# Fitting a minibinder to a cofactor biosynthesis domain

The site on this bacterial dinitrogenase iron-molybdenum cofactor biosynthesis domain-containing protein mixes greasy side chains with charged and polar ones across a strand, a loop and a helix. A binder has to cover the first kind without burying the second unpartnered.

Target sequence: MKIAITAETSQGLDSQVAQHFGHAPYFILVDIEDGAVTATRDIANPFAEAHQPGEIPEFIRQQNAEVMLSGGMGGRAIEFFTQAGIKTATGATGTVRESLEKYLGGTLVAAAPCAESVAHGHG

Starting binder, 85 residues: NLILVSDEDERRVLEMLRGSSFGRNFARWFFRRLRAASSLSREDAERAFSQVREPLESVKLYDPEAYRFMERILARAYERWRRSQ

Structure prediction before any mutation:
Amino acid sequence: MKIAITAETSQGLDSQVAQHFGHAPYFILVDIEDGAVTATRDIANPFAEAHQPGEIPEFIRQQNAEVMLSGGMGGRAIEFFTQAGIKTATGATGTVRESLEKYLGGTLVAAAPCAESVAHGHG
Amino acid sequence: NLILVSDEDERRVLEMLRGSSFGRNFARWFFRRLRAASSLSREDAERAFSQVREPLESVKLYDPEAYRFMERILARAYERWRRSQ
């Protein structure tokens, strides 16, 4: 399984999770086998400063990620990921390692519209 | 003042990618990062070259010719930078 995580720094599993999906300077790509990390790869986000909707989701699809994990993500980005067959999860905090542990342990679930997300509308 | 990439090369790549907002936004970032590399410490510049190279294959899906040209630009920029160290 391959998971992409938004990051503020390029320090592998020790990177700080980025809270704003569209402006994250890095993604950490993590390979998981049998619940264990087997590889990591840091990749710069070419779209952190300027992009059209859907460009970051397409970039992540090209990395063969199955899950996109972030601190936060807008509904339009979630729609693009869903159309690409990529699961999403939000609410990640702390380090990439800490967020992966929460996701794999089931305490950080797939992102879906909730009452709070819908109440914010588009922005 | 070490100049690693030219404005002419950037204009050419952007023209090649005129049909793709994805490709053009990638290319603008690519050239910005390479221009900045000459101002970095040796360690940070090596990291910047690696970070630019890693995602470059994404351009190949939109324009293989632009991809190959950007690979050549990257290789020349890296060689010029190494010679200046």

All structures here are computed, and whether an edit strengthens, weakens or preserves binding is also judged by computation, not measurement. Each mutant is made from, and compared with, the best design so far, called the template. Edits always refer to the binder.

## Mutant 1: W29F

Trp29, in the binder's second helix, rests on target Ala44 and Pro46. Predicted affinity falls sharply below the template's, and no reliable pose emerges. Phenylalanine is still aromatic, but its smaller ring may cover too little of this strand-to-loop junction.

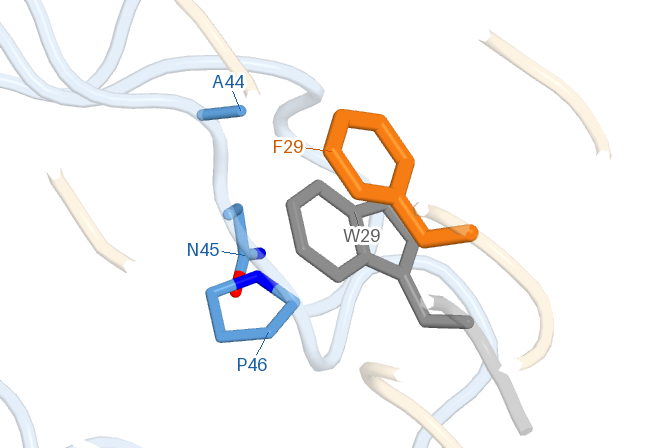
W29F beside target Ala44, Asn45 and Pro46, with the old side chain gray, the new one orange and target residues blue. Here and below, any dashes link polar atoms that lie close in one sampled model; the text goes by what most predictions agree on, which may be fewer bonds.

## Mutant 2: E54V

Glu54, in the binder's third helix, lies against target Arg41 and Ile43 and forms a salt bridge with the arginine. Modelled binding is much weaker than the template's, and the complex is uncertain. Valine probably leaves Arg41 without a polar partner.

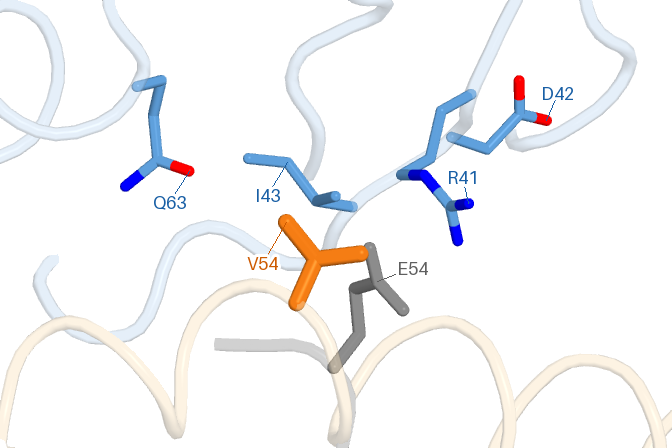
E54V with target Arg41, Asp42, Ile43 and Gln63.

## Mutant 3: F22V

Binder Phe22, in the second helix, sits among target Phe47, Glu55, Glu58 and Phe59, with a backbone hydrogen bond to Glu55. The mutant shows far poorer predicted binding and has no dependable placement. A short, branched side chain probably cannot fill the space between the target's loop and helix.

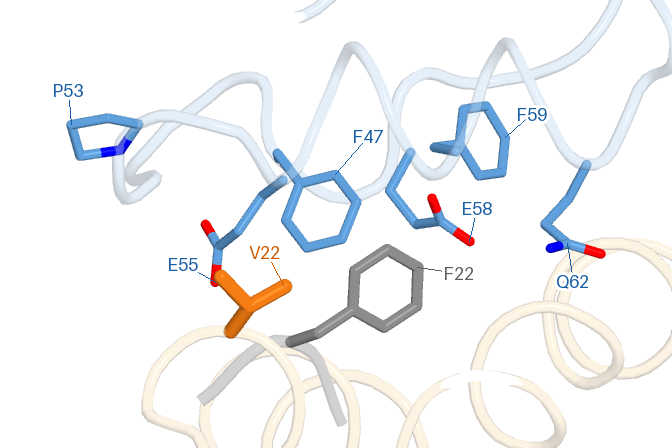
F22V with target Phe47, Pro53, Glu55, Glu58, Phe59 and Gln62.

## Mutant 4: F22Y

This edit adds a hydroxyl to the same ring, between the target's two phenylalanines and two glutamates. Against the template, F22Y likely wins on binding, and it is carried forward. Tyrosine keeps the same packing partners and backbone bond. Its hydroxyl may suit the partly polar surroundings, but no new contact explains the gain.

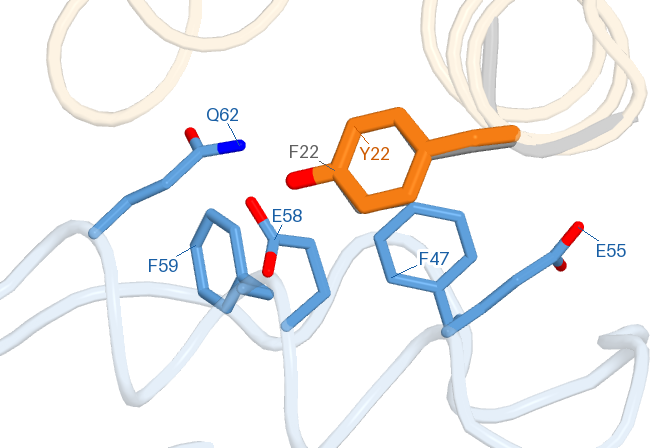
F22Y with target Phe47, Glu55, Glu58, Phe59 and Gln62.

## Mutant 5: Y22F, E54N, P55V

Binder Tyr22 reverts to phenylalanine, Glu54 gives up its salt bridge to target Arg41, and valine replaces Pro55, which lies on target Ile43, Pro46 and Phe59. The short version: likely much better binding. All three edits enter the template.

Phe22 now also reaches target Gln62, and Val55 adds target Ala44. Asn54 hydrogen-bonds to target Arg41 through both side chain and backbone, and to the backbone of Asp42. Elsewhere, binder Ser58 switches its hydrogen bond from target Gln62 to Gln63, and binder Lys60 engages Gln62. Binder Trp29 loses target Ala44, and binder Gln51 stops packing against target Tyr26.

An amide both donates and accepts hydrogen bonds, which suits an exposed strand, and valine restores the backbone NH that proline lacks. Either could help, but no edit can be credited alone.

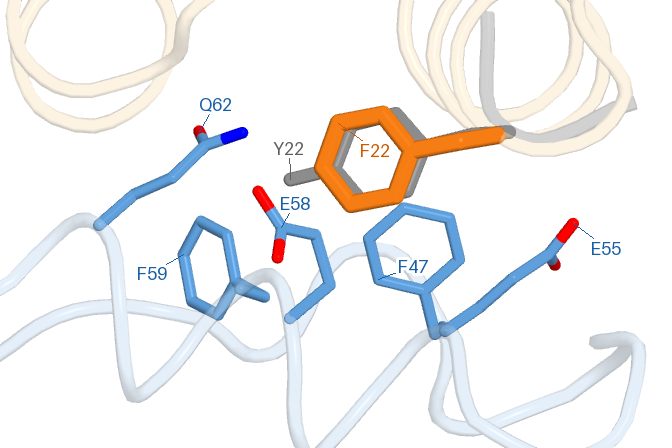
Y22F with target Phe47, Glu55, Glu58, Phe59 and Gln62.

## Mutant 6: N25E

Binder Asn25, in the second helix, leans on target Phe47 and hydrogen-bonds to target Glu55. Computed affinity drops far below the template's, with no trustworthy pose. The likely cause is that a hydrogen-bond donor becomes a negative charge facing another carboxylate.

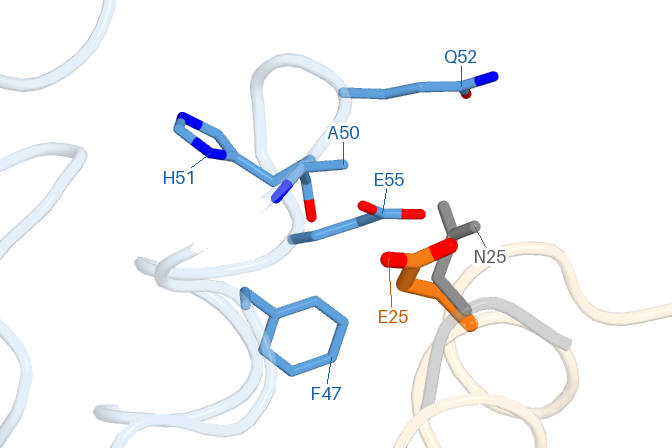
N25E with target Phe47, Ala50, His51, Gln52 and Glu55.

## Mutant 7: N25M

Methionine now replaces the asparagine that contacts target Phe47 and Glu55. Binding is predicted to be much weaker than the template's. Met25 keeps Phe47 and adds target Ala50, but loses the hydrogen bond. Since a neutral replacement also fares badly, the missing donor seems to matter even without charge repulsion.

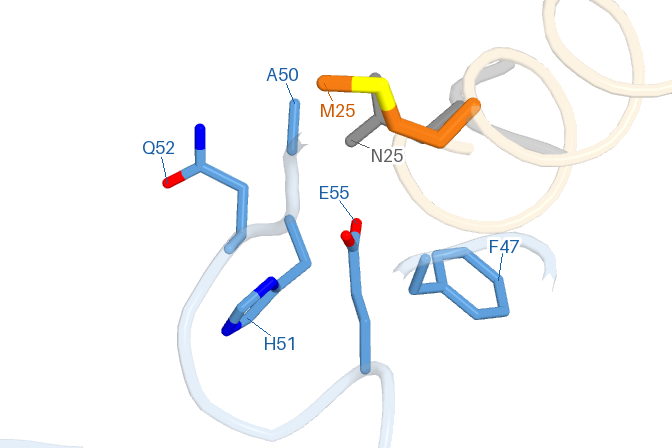
N25M with target Phe47, Ala50, His51, Gln52 and Glu55.

## Mutant 8: K60L

Lys60, in the loop after the binder's third helix, lies against target Gln62 and bonds to it through the backbone. The mutant shows essentially unchanged predicted binding, so the template stays. Leucine preserves both contacts, which suggests that the charge is dispensable. Binder Gln51 gains a hydrogen bond to target Tyr26 and binder Val59 settles on target Phe59, while binder Ser58 loses its bond to target Gln63.

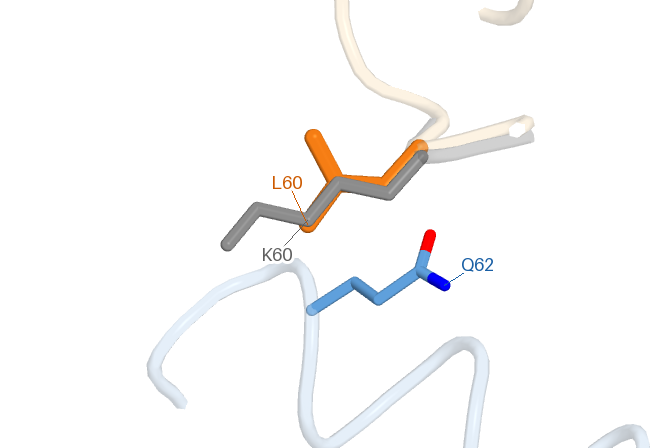
K60L beside target Gln62.

## Mutant 9: R32N, V55L, Y62Q

Binder Arg32, in the second helix, forms a salt bridge with target Glu49. Binder Val55 covers target Ile43, Ala44, Pro46 and Phe59, and Tyr62, in a binder loop, hydrogen-bonds to target Glu58. Against the template, this combination likely loses on binding.

Neither Asn32 nor the binder's new Gln62 holds a steady contact, and Leu55 loses Ala44. Binder Val59 gains target Phe59, but all of Asn54's hydrogen bonds disappear. The larger leucine may push its neighbour off the target strand, though the three edits cannot be separated.

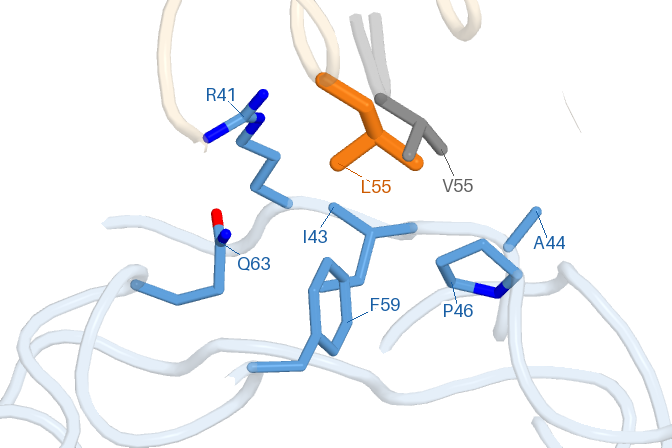
V55L with target Arg41, Ile43, Ala44, Pro46, Phe59 and Gln63.

## Mutant 10: R32E

This edit reverses the charge of the binder arginine paired with target Glu49. In brief: likely much worse binding. Glu32 finds no stable partner, although binder Val59 again meets target Phe59. Repulsion from Glu49 plausibly adds to the loss of the salt bridge.

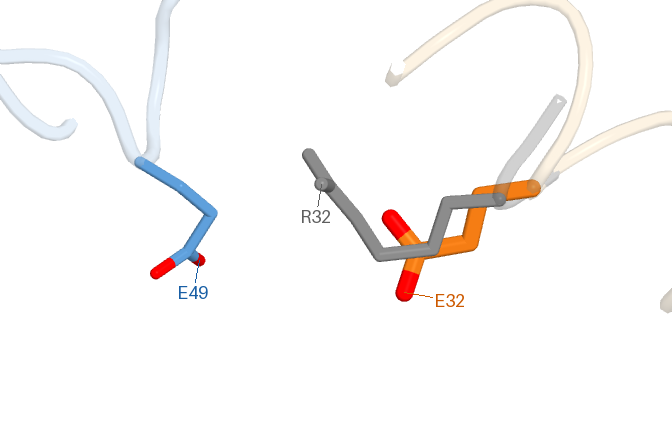
R32E near target Glu49.

## Mutant 11: V55M

Methionine replaces the binder valine seated on target Ile43, Ala44, Pro46 and Phe59. Predicted affinity is greatly diminished relative to the template, and the binder cannot be placed with confidence. The patch is hydrophobic, but there may be too little room above it for a long side chain.

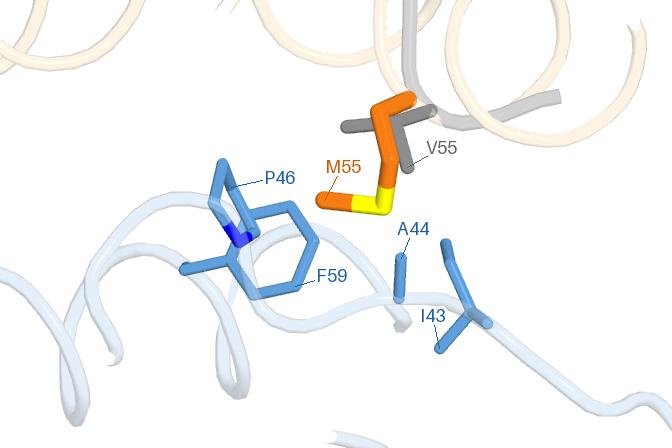
V55M laid onto the template's pose, with target Ile43, Ala44, Pro46 and Phe59.

## Mutant 12: F22M

Binder Phe22 contacts target Phe47, Glu55, Glu58, Phe59 and Gln62 in this template. With methionine there, modelled binding is on par with the template's, and the edit is not kept. Met22 retains the backbone bond and every partner except Gln62. Binder Ser58 trades its bond to target Gln63 for a backbone one and another to target Arg41, while binder Val59 gains target Phe59. Set beside valine's result, this suggests that position 22 needs hydrophobic reach more than a ring.

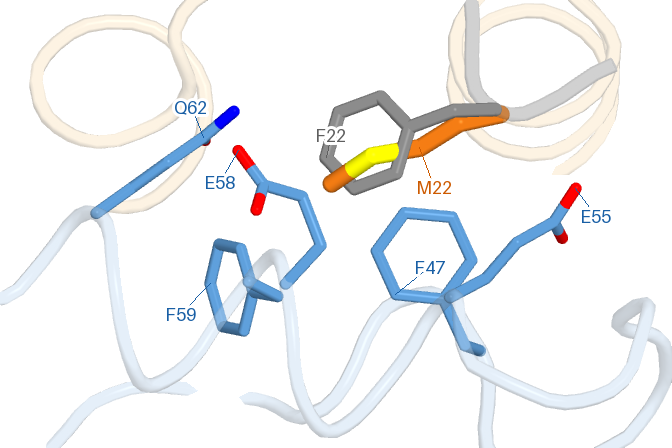
F22M with target Phe47, Glu55, Glu58, Phe59 and Gln62.

## Mutant 13: R32Y

Tyrosine replaces the binder arginine that bridges to target Glu49. The mutant shows about the same predicted binding, and the template keeps Arg32. Tyr32 makes no lasting contact, and binder Val59 picks up target Phe59. The salt bridge thus appears expendable, so R32E's penalty more likely comes from the added negative charge.

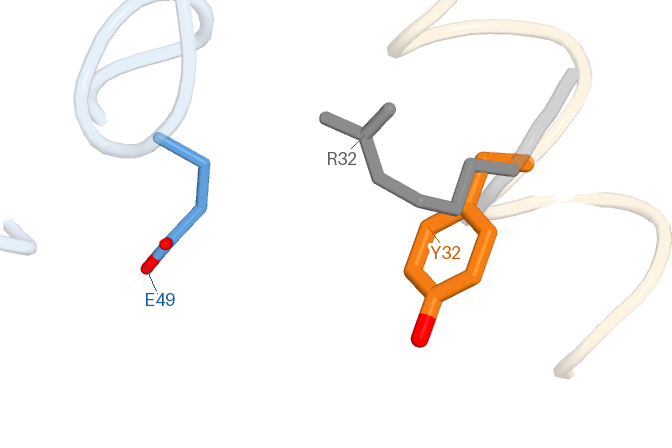
R32Y near target Glu49.

## Mutant 14: F26W, V55L, Y62S

Binder Phe26, in the second helix, rests on target Pro46 and Phe47. It changes along with Val55, on the hydrophobic patch, and Tyr62, the binder's link to target Glu58. Against the template, the trio likely loses heavily on binding.

Trp26 keeps only Pro46, Leu55 slips off target Ile43 and Ala44, and Ser62 has no steady partner. Binder Val59 gains target Phe59, but Asn54 again loses its hydrogen bonds. Crowding by leucine fits both mutants that carry it, but both also lack Tyr62, so the cause remains open.

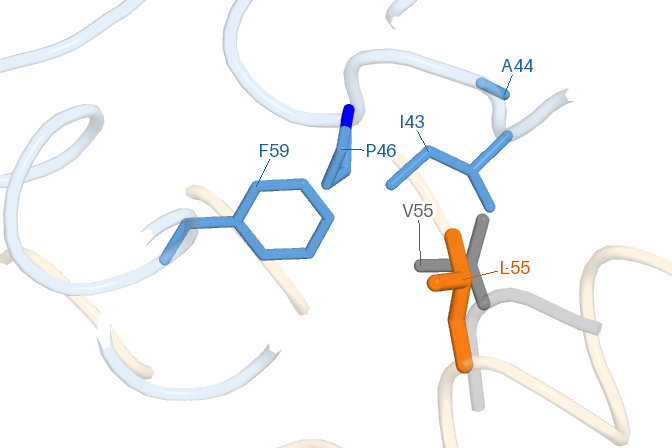
V55L with target Ile43, Ala44, Pro46 and Phe59.

## Mutant 15: N25M, Q51R, V59A

Binder Asn25 contacts target Phe47 and Glu55. Gln51, in the binder's third helix, only grazes target Tyr26 and Ala44, and the binder's loop residue Val59 brushes target Phe59 and Gln62. The upshot: likely far worse binding, with no convincing pose. N25M is very costly by itself, so little can be learned about the other two edits.

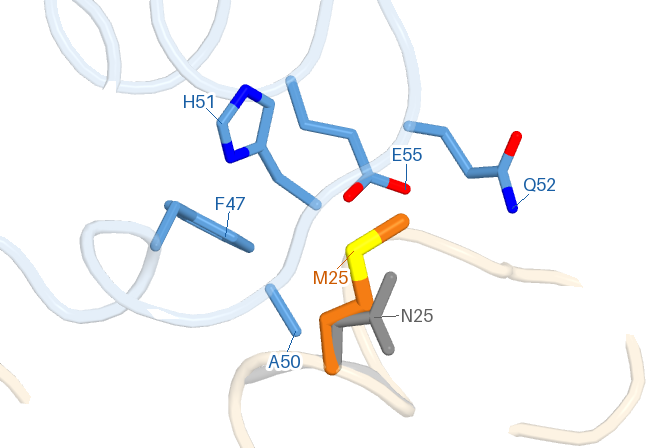
N25M laid onto the template's pose, with target Phe47, Ala50, His51, Gln52 and Glu55.

## Mutant 16: V55F

An aromatic ring replaces the binder valine over target Ile43, Ala44, Pro46 and Phe59. Expected affinity falls far short of the template's, and the model offers no reliable complex. As with methionine, extra bulk probably holds the third helix away from the target.

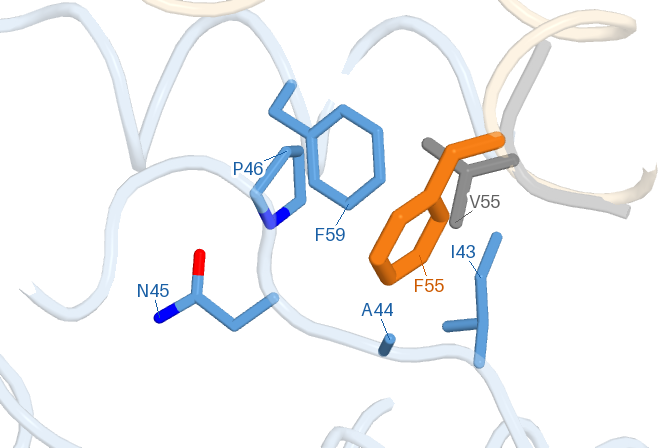
V55F laid onto the template's pose, with target Ile43, Ala44, Asn45, Pro46 and Phe59.

## Mutant 17: F22Q, F26P, R32A

Three residues of the binder's second helix change: Phe22 between the target's loop and helix, Phe26 on target Pro46 and Phe47, and Arg32 opposite target Glu49. Computed binding is much weaker than the template's, and the pose is unresolved. Glutamine brings polarity to a greasy spot and proline may break the helix, but their shares of the loss are unknown.

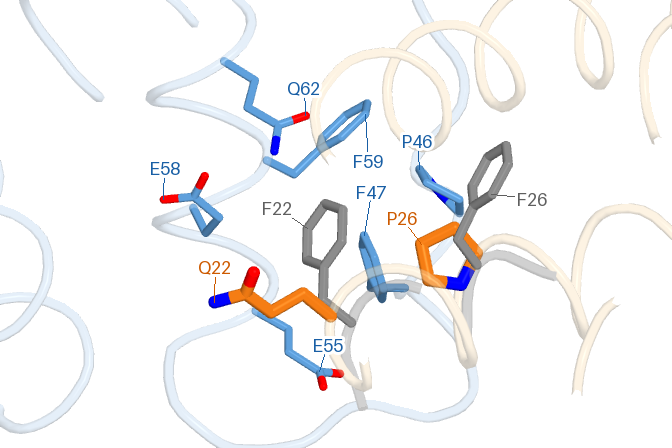
F22Q and F26P laid onto the template's pose, with target Pro46, Phe47, Glu55, Glu58, Phe59 and Gln62.

## Mutant 18: E57S

Glu57, in the binder's third helix, has no steady contact with the target. The mutant shows better predicted binding and becomes the template. Ser57 only just reaches target Arg41, and binder Val59 rests on target Phe59. That packing also appears in mutants that tie or lose, so the contacts do not explain the gain. Shedding a negative charge near a largely acidic site may help.

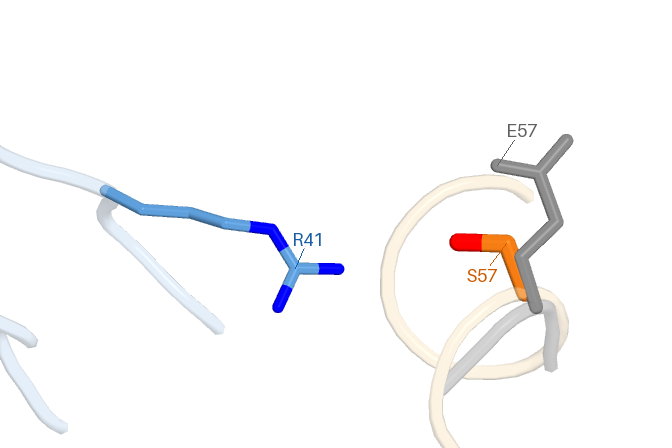
E57S near target Arg41.

## What this target wants

The best design is mutant 18. It differs from the start by E54N, P55V and E57S, and is predicted to bind far better, with a confidently modelled interface.

Final sequence: NLILVSDEDERRVLEMLRGSSFGRNFARWFFRRLRAASSLSREDAERAFSQVRNVLSSVKLYDPEAYRFMERILARAYERWRRSQ

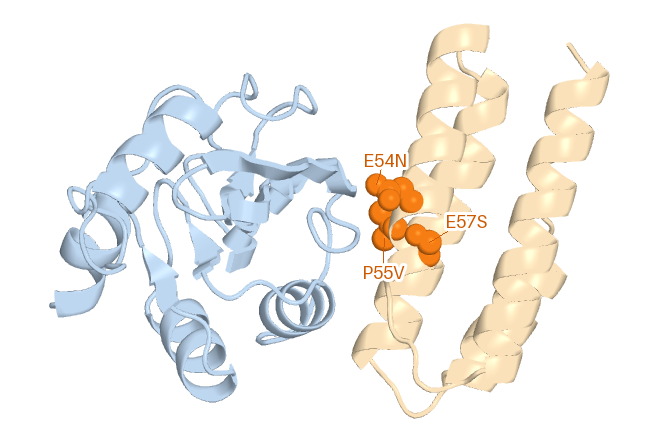
The final complex, with the target pale blue, the binder pale orange and side chains that differ from the start as orange spheres.

The predictions favor a closely fitted hydrophobic cover over target Ile43, Pro46, Phe47 and Phe59. Binder position 22 needs a large, mostly nonpolar side chain: phenylalanine, tyrosine or methionine. Position 29 prefers tryptophan to phenylalanine, and position 55 suits compact valine. Phe26 completes the cover, though it is never tested alone.

Around that core, they favor neutral hydrogen-bonding groups: binder Asn25 for target Glu55, which binder Ser21 also bonds to, and binder Asn54 for target Arg41 and Asp42. The support for Asn54 and Val55 comes from a joint change. Binder position 57 does better with serine than glutamate, while position 32 accepts arginine or tyrosine, and position 60 lysine or leucine.

The predictions argue against negative charge at binder positions 25 and 32, nonpolar replacements at 25 and 54, smaller side chains such as valine at 22, and extra bulk at 55.